The target is a DUF1825 domain-containing protein from Eurybiavirus, and the sequence below may be one domain of it.

Target sequence: MKFFQSEVVQQELHQMQELYMDINKMGLMLSLDQKKEQLQKMMRLIEIQQTMYMRVSLSEDPEAKKLVDQVKNAAAMLGMPKEEIGPQFYDKLKENVRKMMKELPE

The binder is a nanobody, a single antibody domain that reaches its target mainly through three loops, CDR1, CDR2 and CDR3.

Starting design: QVQLQESGGGLVMTGGSLRLSCAVSGRTSSISVLAWFRQAPGKEREFVSGMGVSSGVTYSADSVKDRFTISRDKTKNTVYLQMNSLKPEDTAVYYCAAAGPLQLFGGEDPKNWGYWGQGTQVTVSS

Predicted starting complex, target first:
Amino acid sequence: MKFFQSEVVQQELHQMQELYMDINKMGLMLSLDQKKEQLQKMMRLIEIQQTMYMRVSLSEDPEAKKLVDQVKNAAAMLGMPKEEIGPQFYDKLKENVRKMMKELPE
Amino acid sequence: QVQLQESGGGLVMTGGSLRLSCAVSGRTSSISVLAWFRQAPGKEREFVSGMGVSSGVTYSADSVKDRFTISRDKTKNTVYLQMNSLKPEDTAVYYCAAAGPLQLFGGEDPKNWGYWGQGTQVTVSS
């Protein structure tokens, strides 16, 4: 089966796109409640990305391999070594979001 | 709100060079990545070259990576695309784009970029 023909893959790609667009629309001047909401969306986005990374890593479909390359190039632009992309990379991202949530008042 | 304005497009002969500029203004502190995309007649918009704002790390599509160079002048808040050894297939409208956080899956997908300029036409004649 082609990787992108899976309903689960298509749903997860759609969910990531929606979360990403929601986060981008929120801007910078956020109330405390809006900031908590943004961080919750970021956490959910990272969780789906981690799941998707595992799916593409197990796939033998050449189109899935192209997606891995795109992830590595995007990470490099964000200042992350391409070699560090893997399960621990996404765990580090989740930890950073959790720290930001703990630093909010209340 | 981030605003992007391209300039520097035009007509150039095959083998020639052209430098595109993109003025970046507004709430630029929210921007993590900047990029150039292009759209050739009858084709979908495609990623050309991108740069991390803080890292300075660049990445270019395979079709242009030996000929095009993205760069940035922080003092003028301007992004450049230096295009060398131009070919007729480089003919397109070129767009400057910016994203706050960059979605790692699909980072070359135009849908994941939140801010866009109006575009500047580049035409390469034989």

Residues are numbered sequentially along each chain, not by an antibody scheme. Nobody has measured binding here: every structure and every effect described is the output of a structure prediction model.

In the starting pose, CDR3 does most of the work. Its Phe105 sits among the target's Met16, Gln49, Met52, Tyr53, Leu67 and Val71, while Leu104 rests against the target's Ala74, Ala75 and Phe89. Pro101, Gln103 and Asn112 gather around the target's Tyr20. CDR2 covers the target's Met77 with Ser55, Val57 and Tyr59. Most of this surface is helical and nonpolar. Each variant below is compared with the current lead, which at first is this design.

Variant 1: four swaps in CDR2 and CDR3

What happens with glycine 52 to lysine, proline 101 to lysine, phenylalanine 105 to leucine and glycine 106 to leucine together?

Result: The set is predicted to be severely harmful, and the current lead stays. No dependable placement emerges, so the new contacts are unknown. At stake are Phe105's nonpolar surroundings and Pro101's contacts with the target's Tyr20 and Asn24. Two added positive charges may suit this largely nonpolar surface poorly, but the swaps cannot be separated.

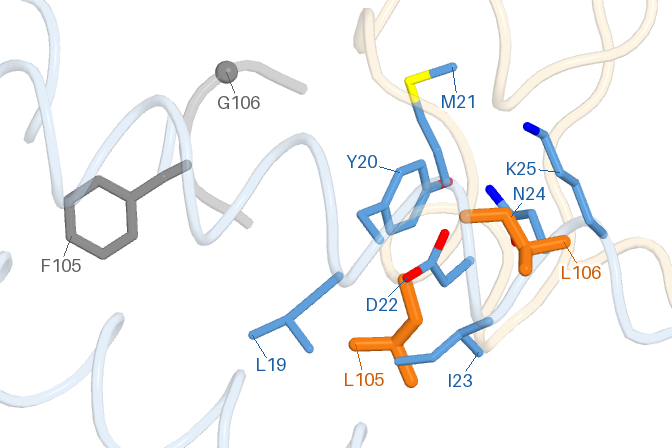
Phenylalanine 105 to leucine and glycine 106 to leucine near the target's Tyr20 and Asn24, with old side chains gray, new ones orange and target residues blue. Here and below, any dashes link polar atoms that lie close in one sampled model; only those that persist from model to model count as bonds in the text.

Variant 2: position 104 in CDR3

Can leucine 104 to glutamine be tolerated?

Result: No; this single swap is predicted to be severely harmful, and the lead is unchanged. Leu104 lies against the target's Ala74, Ala75 and Phe89, and with glutamine the model finds no reliable pose. A likely reason is that a polar side chain is a poor match for these nonpolar neighbors.

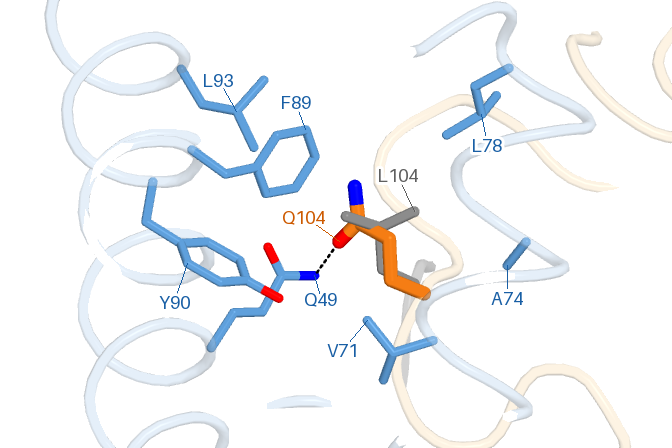
Leucine 104 to glutamine, near the target's Ala74, Leu78 and Phe89.

Variant 3: position 55 in CDR2

What does serine 55 to arginine do?

Result: Harm is predicted, plain but not extreme, so the swap is not kept. Ser55's side chain hydrogen-bonds to the backbone of the target's Met77; Arg55 bonds to the backbone of the target's Gly79 instead and leans on that residue. Lys111 also gains contact with the target's Gln17. Arginine's bulk probably costs more at this spot than its new contacts return.

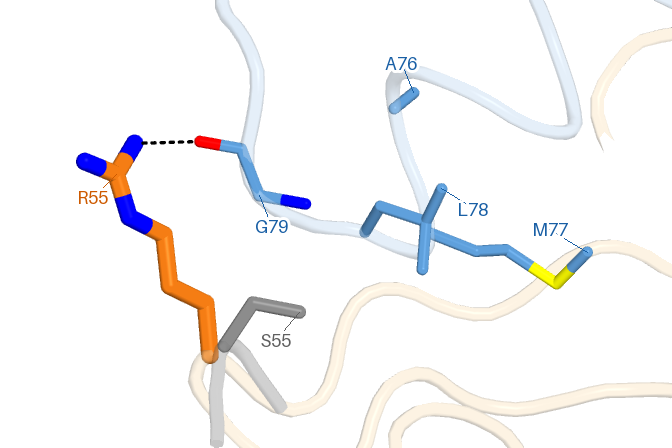
Serine 55 to arginine, near the target's Met77 and Gly79.

Variant 4: four swaps around Tyr20 and Met77

How does the design take tyrosine 59 to leucine, proline 101 to glutamate, leucine 102 to asparagine and glutamine 103 to tyrosine?

Result: Together they are predicted to be severely harmful, and the lead holds. Before the change, Tyr59 touches the target's Asn73 and Met77, Leu102 its Ala74 and Leu78, and both Pro101 and Gln103 its Tyr20. Afterward no trustworthy pose remains. Putting polar asparagine and charged glutamate in place of nonpolar residues may contribute, though no single swap can be blamed.

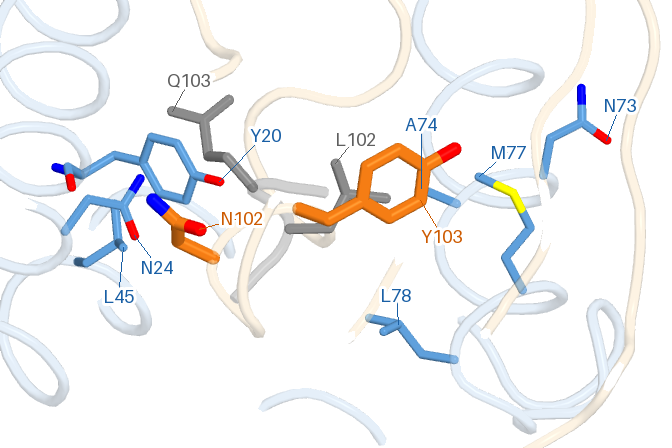
Leucine 102 to asparagine and glutamine 103 to tyrosine, near the target's Tyr20, Ala74 and Leu78.

Variant 5: four swaps, two in each loop

What follows from glycine 52 to phenylalanine, tyrosine 59 to leucine, leucine 104 to threonine and lysine 111 to tryptophan?

Result: Again the prediction is severe harm, with no believable placement, and the lead stays. The set replaces Leu104 beside the target's alanines and Phe89, and Lys111, whose backbone hydrogen-bonds to the target's Gln17. Threonine is smaller and more polar than leucine, which may matter, but the other three swaps confuse the picture.

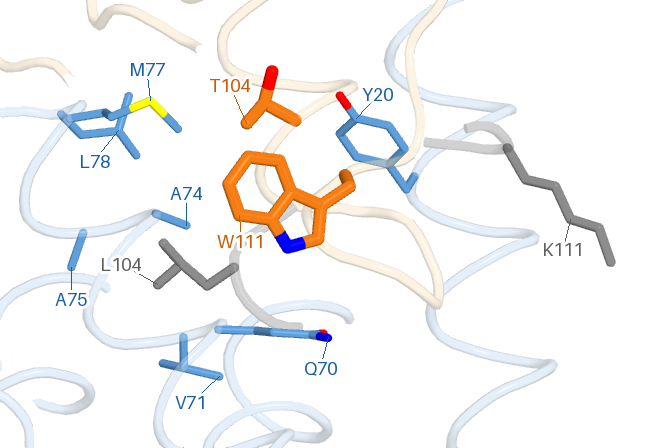
Leucine 104 to threonine and lysine 111 to tryptophan, near the target's Tyr20, Gln70 and Ala74.

Variant 6: position 57 in CDR2

Is valine 57 to alanine a safe trim?

Result: It is predicted to be harmful, to a plain degree, and is dropped. Val57 rests against the target's Ala76 and Met77, whereas Ala57 only grazes them. The smaller side chain probably leaves some nonpolar surface uncovered.

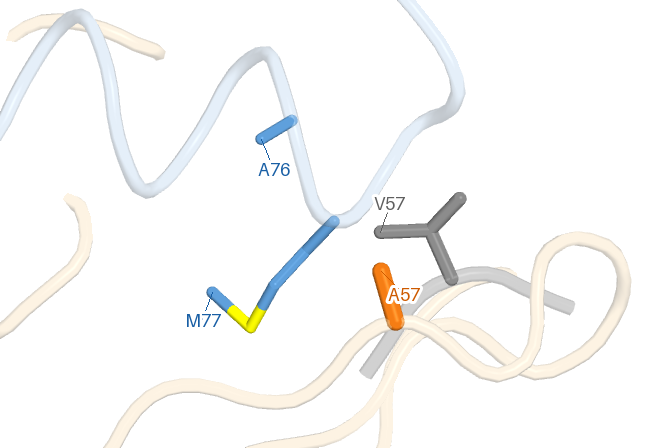
Valine 57 to alanine, near the target's Ala76 and Met77.

Variant 7: position 29 in CDR1

Does serine 29 to glutamate matter?

Result: The swap is predicted to be harmless, with no real change, so the lead is kept as it was. Neither residue holds a steady contact with the target, which likely explains why even a new negative charge passes unnoticed.

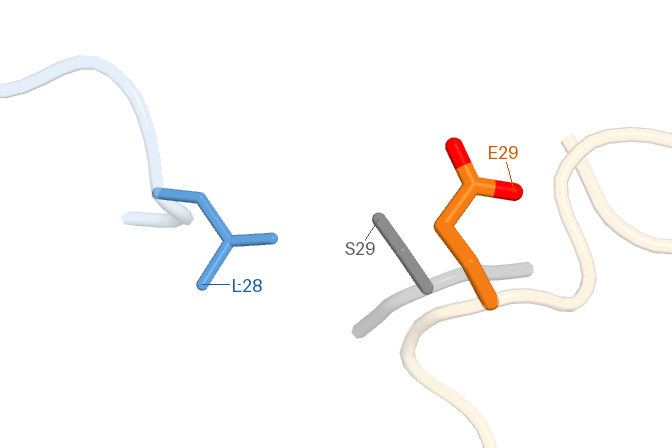
Serine 29 to glutamate, near the target's Leu28.

Variant 8: position 101 in CDR3

Can proline 101 to leucine stand alone?

Result: Yes, as a harmless swap: the predicted effect is about nil, and it is not carried forward. The backbone at 101 still hydrogen-bonds to the target's Tyr20, and the side chain still touches Tyr20, trading the target's Asn24 for its Ile23. One nonpolar residue seems able to stand in for another here.

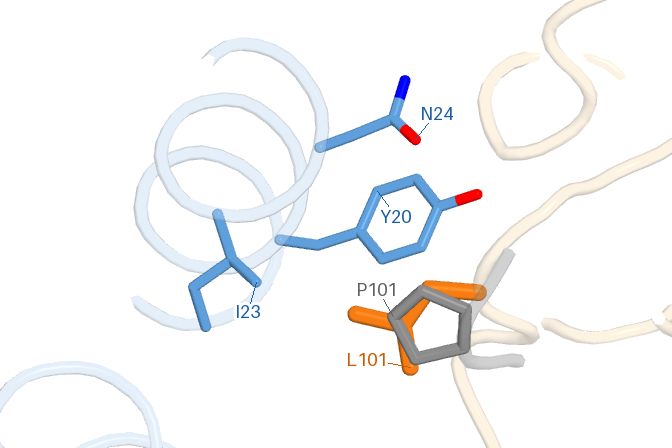
Proline 101 to leucine, near the target's Tyr20, Ile23 and Asn24.

Variant 9: position 33 in CDR1

What does valine 33 to isoleucine change?

Result: This one is predicted to be helpful, and it becomes the current lead. Val33 only skims the target's Met77 and Leu78; Ile33 sits firmly against both, probably because it is slightly larger and equally nonpolar. Elsewhere, Gly100's backbone bonds to the target's Asn24 and Leu102 moves from the target's Ala74 to its Met42 and Leu45, while Pro101's backbone bond to Tyr20 is lost.

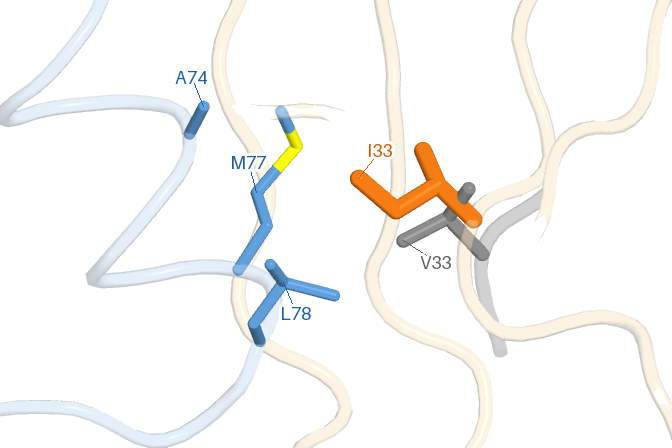
Valine 33 to isoleucine, near the target's Met77 and Leu78.

Variant 10: position 103 in CDR3

On this new lead, what does glutamine 103 to leucine do?

Result: Another helpful swap, by prediction, and it too is carried forward. Both residues rest against the target's Tyr20, but nonpolar leucine may suit that aromatic ring better than glutamine. The gain comes despite losing Leu104's backbone bond to Tyr20 and Phe105's contact with the target's Tyr53.

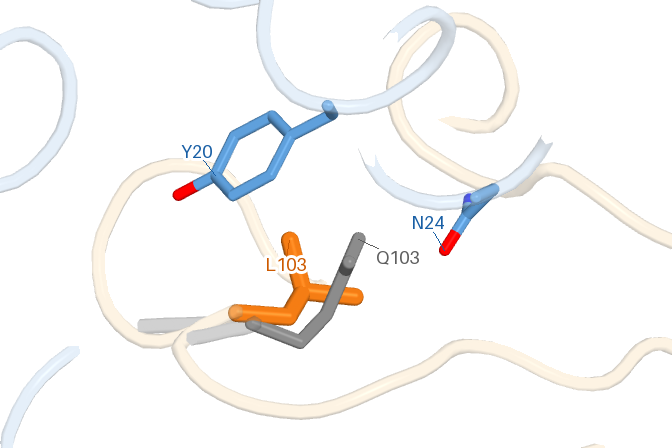
Glutamine 103 to leucine, near the target's Tyr20 and Asn24.

Variant 11: four swaps, mostly in CDR3

How do valine 57 to alanine, leucine 102 to proline, leucine 103 to phenylalanine and glycine 114 to asparagine fare together?

Result: Severe harm is predicted, and the lead stays. In the lead, Leu102 lies against the target's Met42, Leu45 and Ile46, and its backbone bonds to the target's Tyr20 and Gln49. With the four swaps, no pose can be relied on. Proline lacks the backbone hydrogen that most residues can donate, a possible factor, but the shared blame cannot be divided.

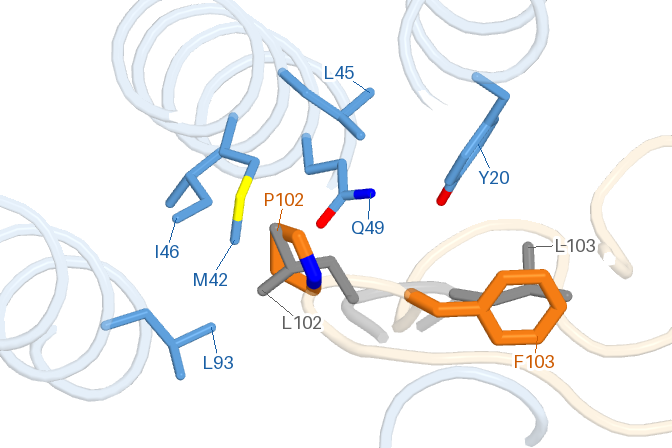
Leucine 102 to proline and leucine 103 to phenylalanine, near the target's Tyr20, Met42 and Gln49.

Variant 12: position 115 in CDR3

Is tyrosine 115 to serine costly?

Result: It is predicted to be harmless, leaving the lead as it was. That is surprising, since Tyr115 hydrogen-bonds to the backbone of the target's Asn24 and rests against it, while Ser115 just brushes it. The contacts do not explain the missing penalty.

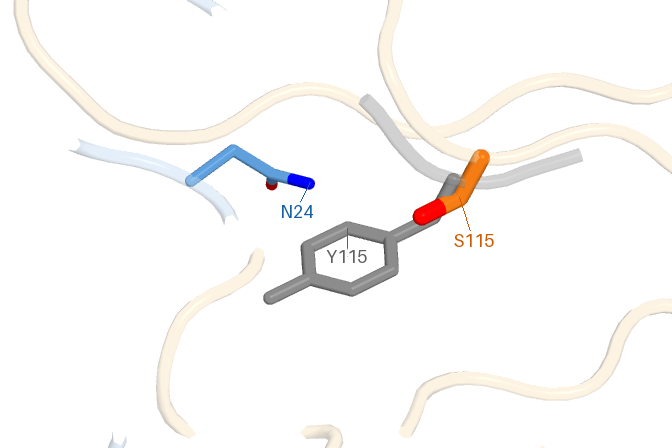
Tyrosine 115 to serine, near the target's Asn24.

Variant 13: position 105 in CDR3

Can phenylalanine 105 to glutamine hold the same site?

Result: Apparently not: the swap is predicted to be severely harmful and is rejected. Phe105 is surrounded by the target's Met16, Gln49, Met52, Val56, Leu67 and Val71, and glutamine yields no dependable pose. A polar side chain is probably a poor replacement for an aromatic one in so nonpolar a setting.

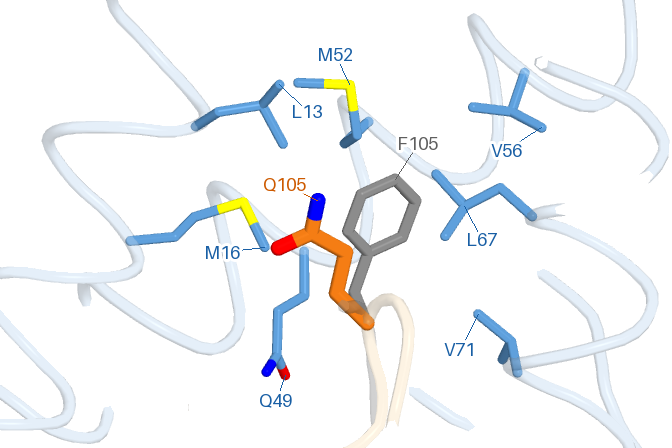
Phenylalanine 105 to glutamine, near the target's Met16, Met52, Leu67 and Val71.

Variant 14: four swaps from CDR2 to the end of CDR3

What do tyrosine 59 to alanine, glycine 100 to threonine, leucine 104 to proline and lysine 111 to glycine do?

Result: The group is predicted to be plainly harmful, so the lead stays. Ala59 still reaches the target's Asn73 and Met77, and Pro104 still meets nonpolar residues, but Gly111 only grazes the target's Gln17. Leu102 also leaves the target's Met42, Leu45 and Ile46, a loss of nonpolar contact that may underlie the harm. Which swap causes it is unclear.

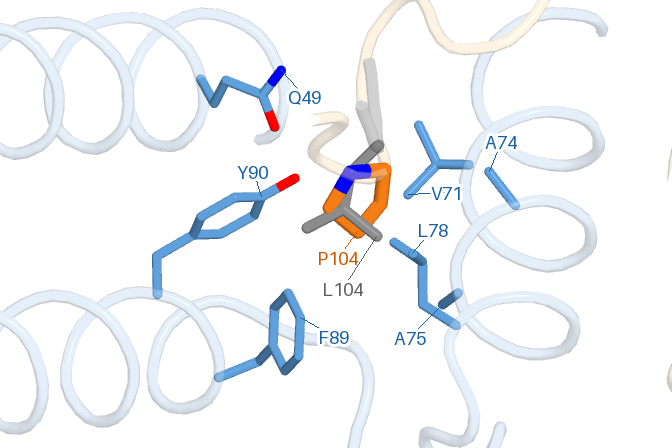
Leucine 104 to proline, near the target's Val71, Ala75, Leu78 and Phe89.

Variant 15: four swaps, three of them neighbors

How about tyrosine 59 to leucine, asparagine 112 to arginine, tryptophan 113 to tyrosine and glycine 114 to valine?

Result: Severe harm is predicted, and nothing is carried forward. Yet Leu59 keeps its neighbors, Arg112 bonds to the target's Gln17, and Val114 gains contact with the target's Tyr20, Met21 and Asn24. Leu102 loses its bond to Gln49 and its contact with Ile46, but these contacts do not clearly account for so large a drop.

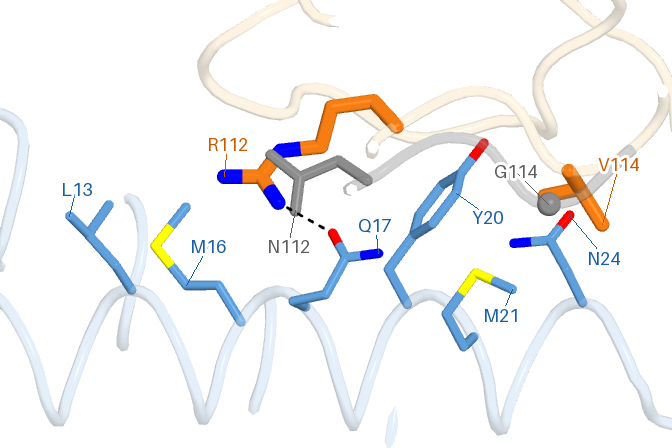
Asparagine 112 to arginine and glycine 114 to valine, near the target's Gln17, Tyr20 and Asn24.

Variant 16: four swaps across all three loops

What comes of serine 30 to tryptophan, isoleucine 31 to leucine, valine 57 to threonine and glycine 107 to glutamate?

Result: The combination is predicted to be helpful and becomes the current lead. Trp30, where serine had no steady contact, now meets the target's Ile23, Asn24, Gly27, Leu28, Gln38 and Met42 and bonds to Ile23's backbone. Glu107 reaches the target's Gln70 and Ala74, Thr57 keeps valine's contacts, and Leu31 touches nothing steadily. Tryptophan's large aromatic surface may help most, but no swap was tested alone.

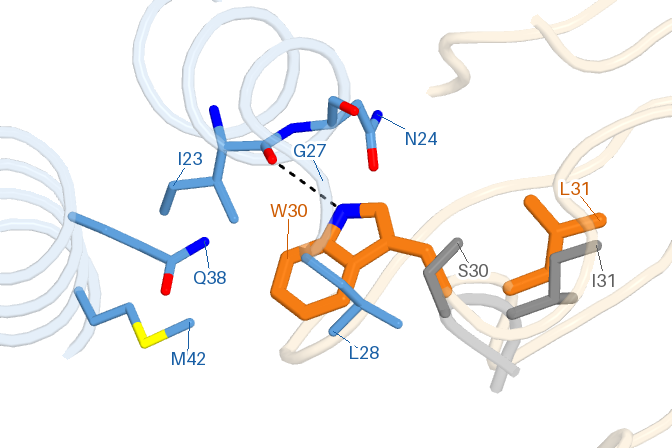
Serine 30 to tryptophan and isoleucine 31 to leucine, near the target's Ile23, Leu28, Gln38 and Met42.

Variant 17: position 50 in CDR2

Can glycine 50 to aspartate fit?

Result: It is predicted to be severely harmful, and the lead stands. Gly50 lightly touches the target's Met77; with aspartate, no reliable pose is found. A larger, charged side chain probably sits badly beside nonpolar methionine.

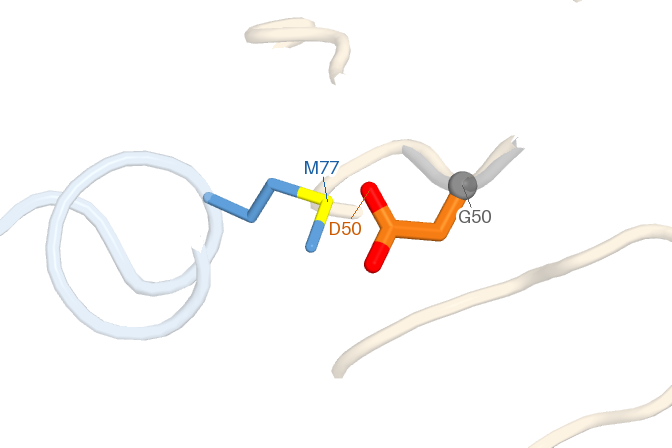
Glycine 50 to aspartate, near the target's Met77.

The overall best is therefore the lead from variant 16, which also carries isoleucine 33 and leucine 103. It is predicted to be far better than the starting design.

Final design: QVQLQESGGGLVMTGGSLRLSCAVSGRTSWLSILAWFRQAPGKEREFVSGMGVSSGTTYSADSVKDRFTISRDKTKNTVYLQMNSLKPEDTAVYYCAAAGPLLLFGEEDPKNWGYWGQGTQVTVSS

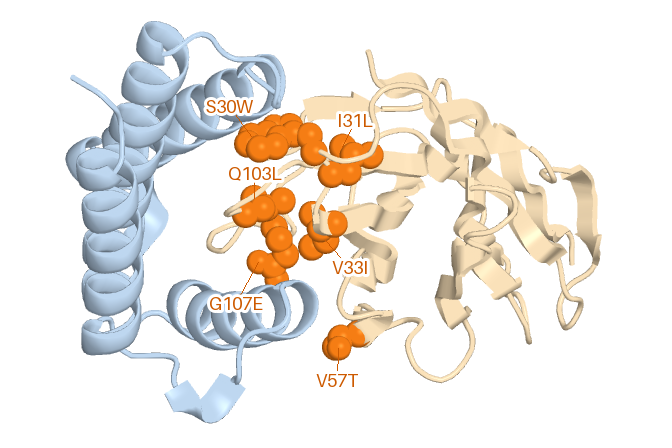
The whole final complex, with the target pale blue, the binder pale orange and the side chains that differ from the start as orange spheres.

What this target asks of a binder

The predictions favor a nonpolar CDR3 core. Position 105 wants a large aromatic side chain, and glutamine there is strongly disfavored. Position 104 wants leucine; glutamine alone fails, and threonine and proline appear only in harmful groups. Leucine is preferred to glutamine at 103, facing the target's Tyr20. Leu102 looks valuable against Met42, Leu45 and Ile46, but its replacements were never tested alone.

Around the target's Met77, the predictions favor isoleucine at 33, small serine at 55 and glycine at 50. Position 57 needs more bulk than alanine; valine serves, and threonine is at least compatible with a better design. Tryptophan at 30 is promising, though its benefit is shared with three other swaps.

Positions 29, 101 and 115 each tolerate the one swap tried alone. Positions 59, 111, 112 and 114 remain unresolved, having changed only in groups. Above all, the predictions advise against placing polar or charged side chains where the target offers nonpolar helix surface, and against judging a swap by its count of new contacts.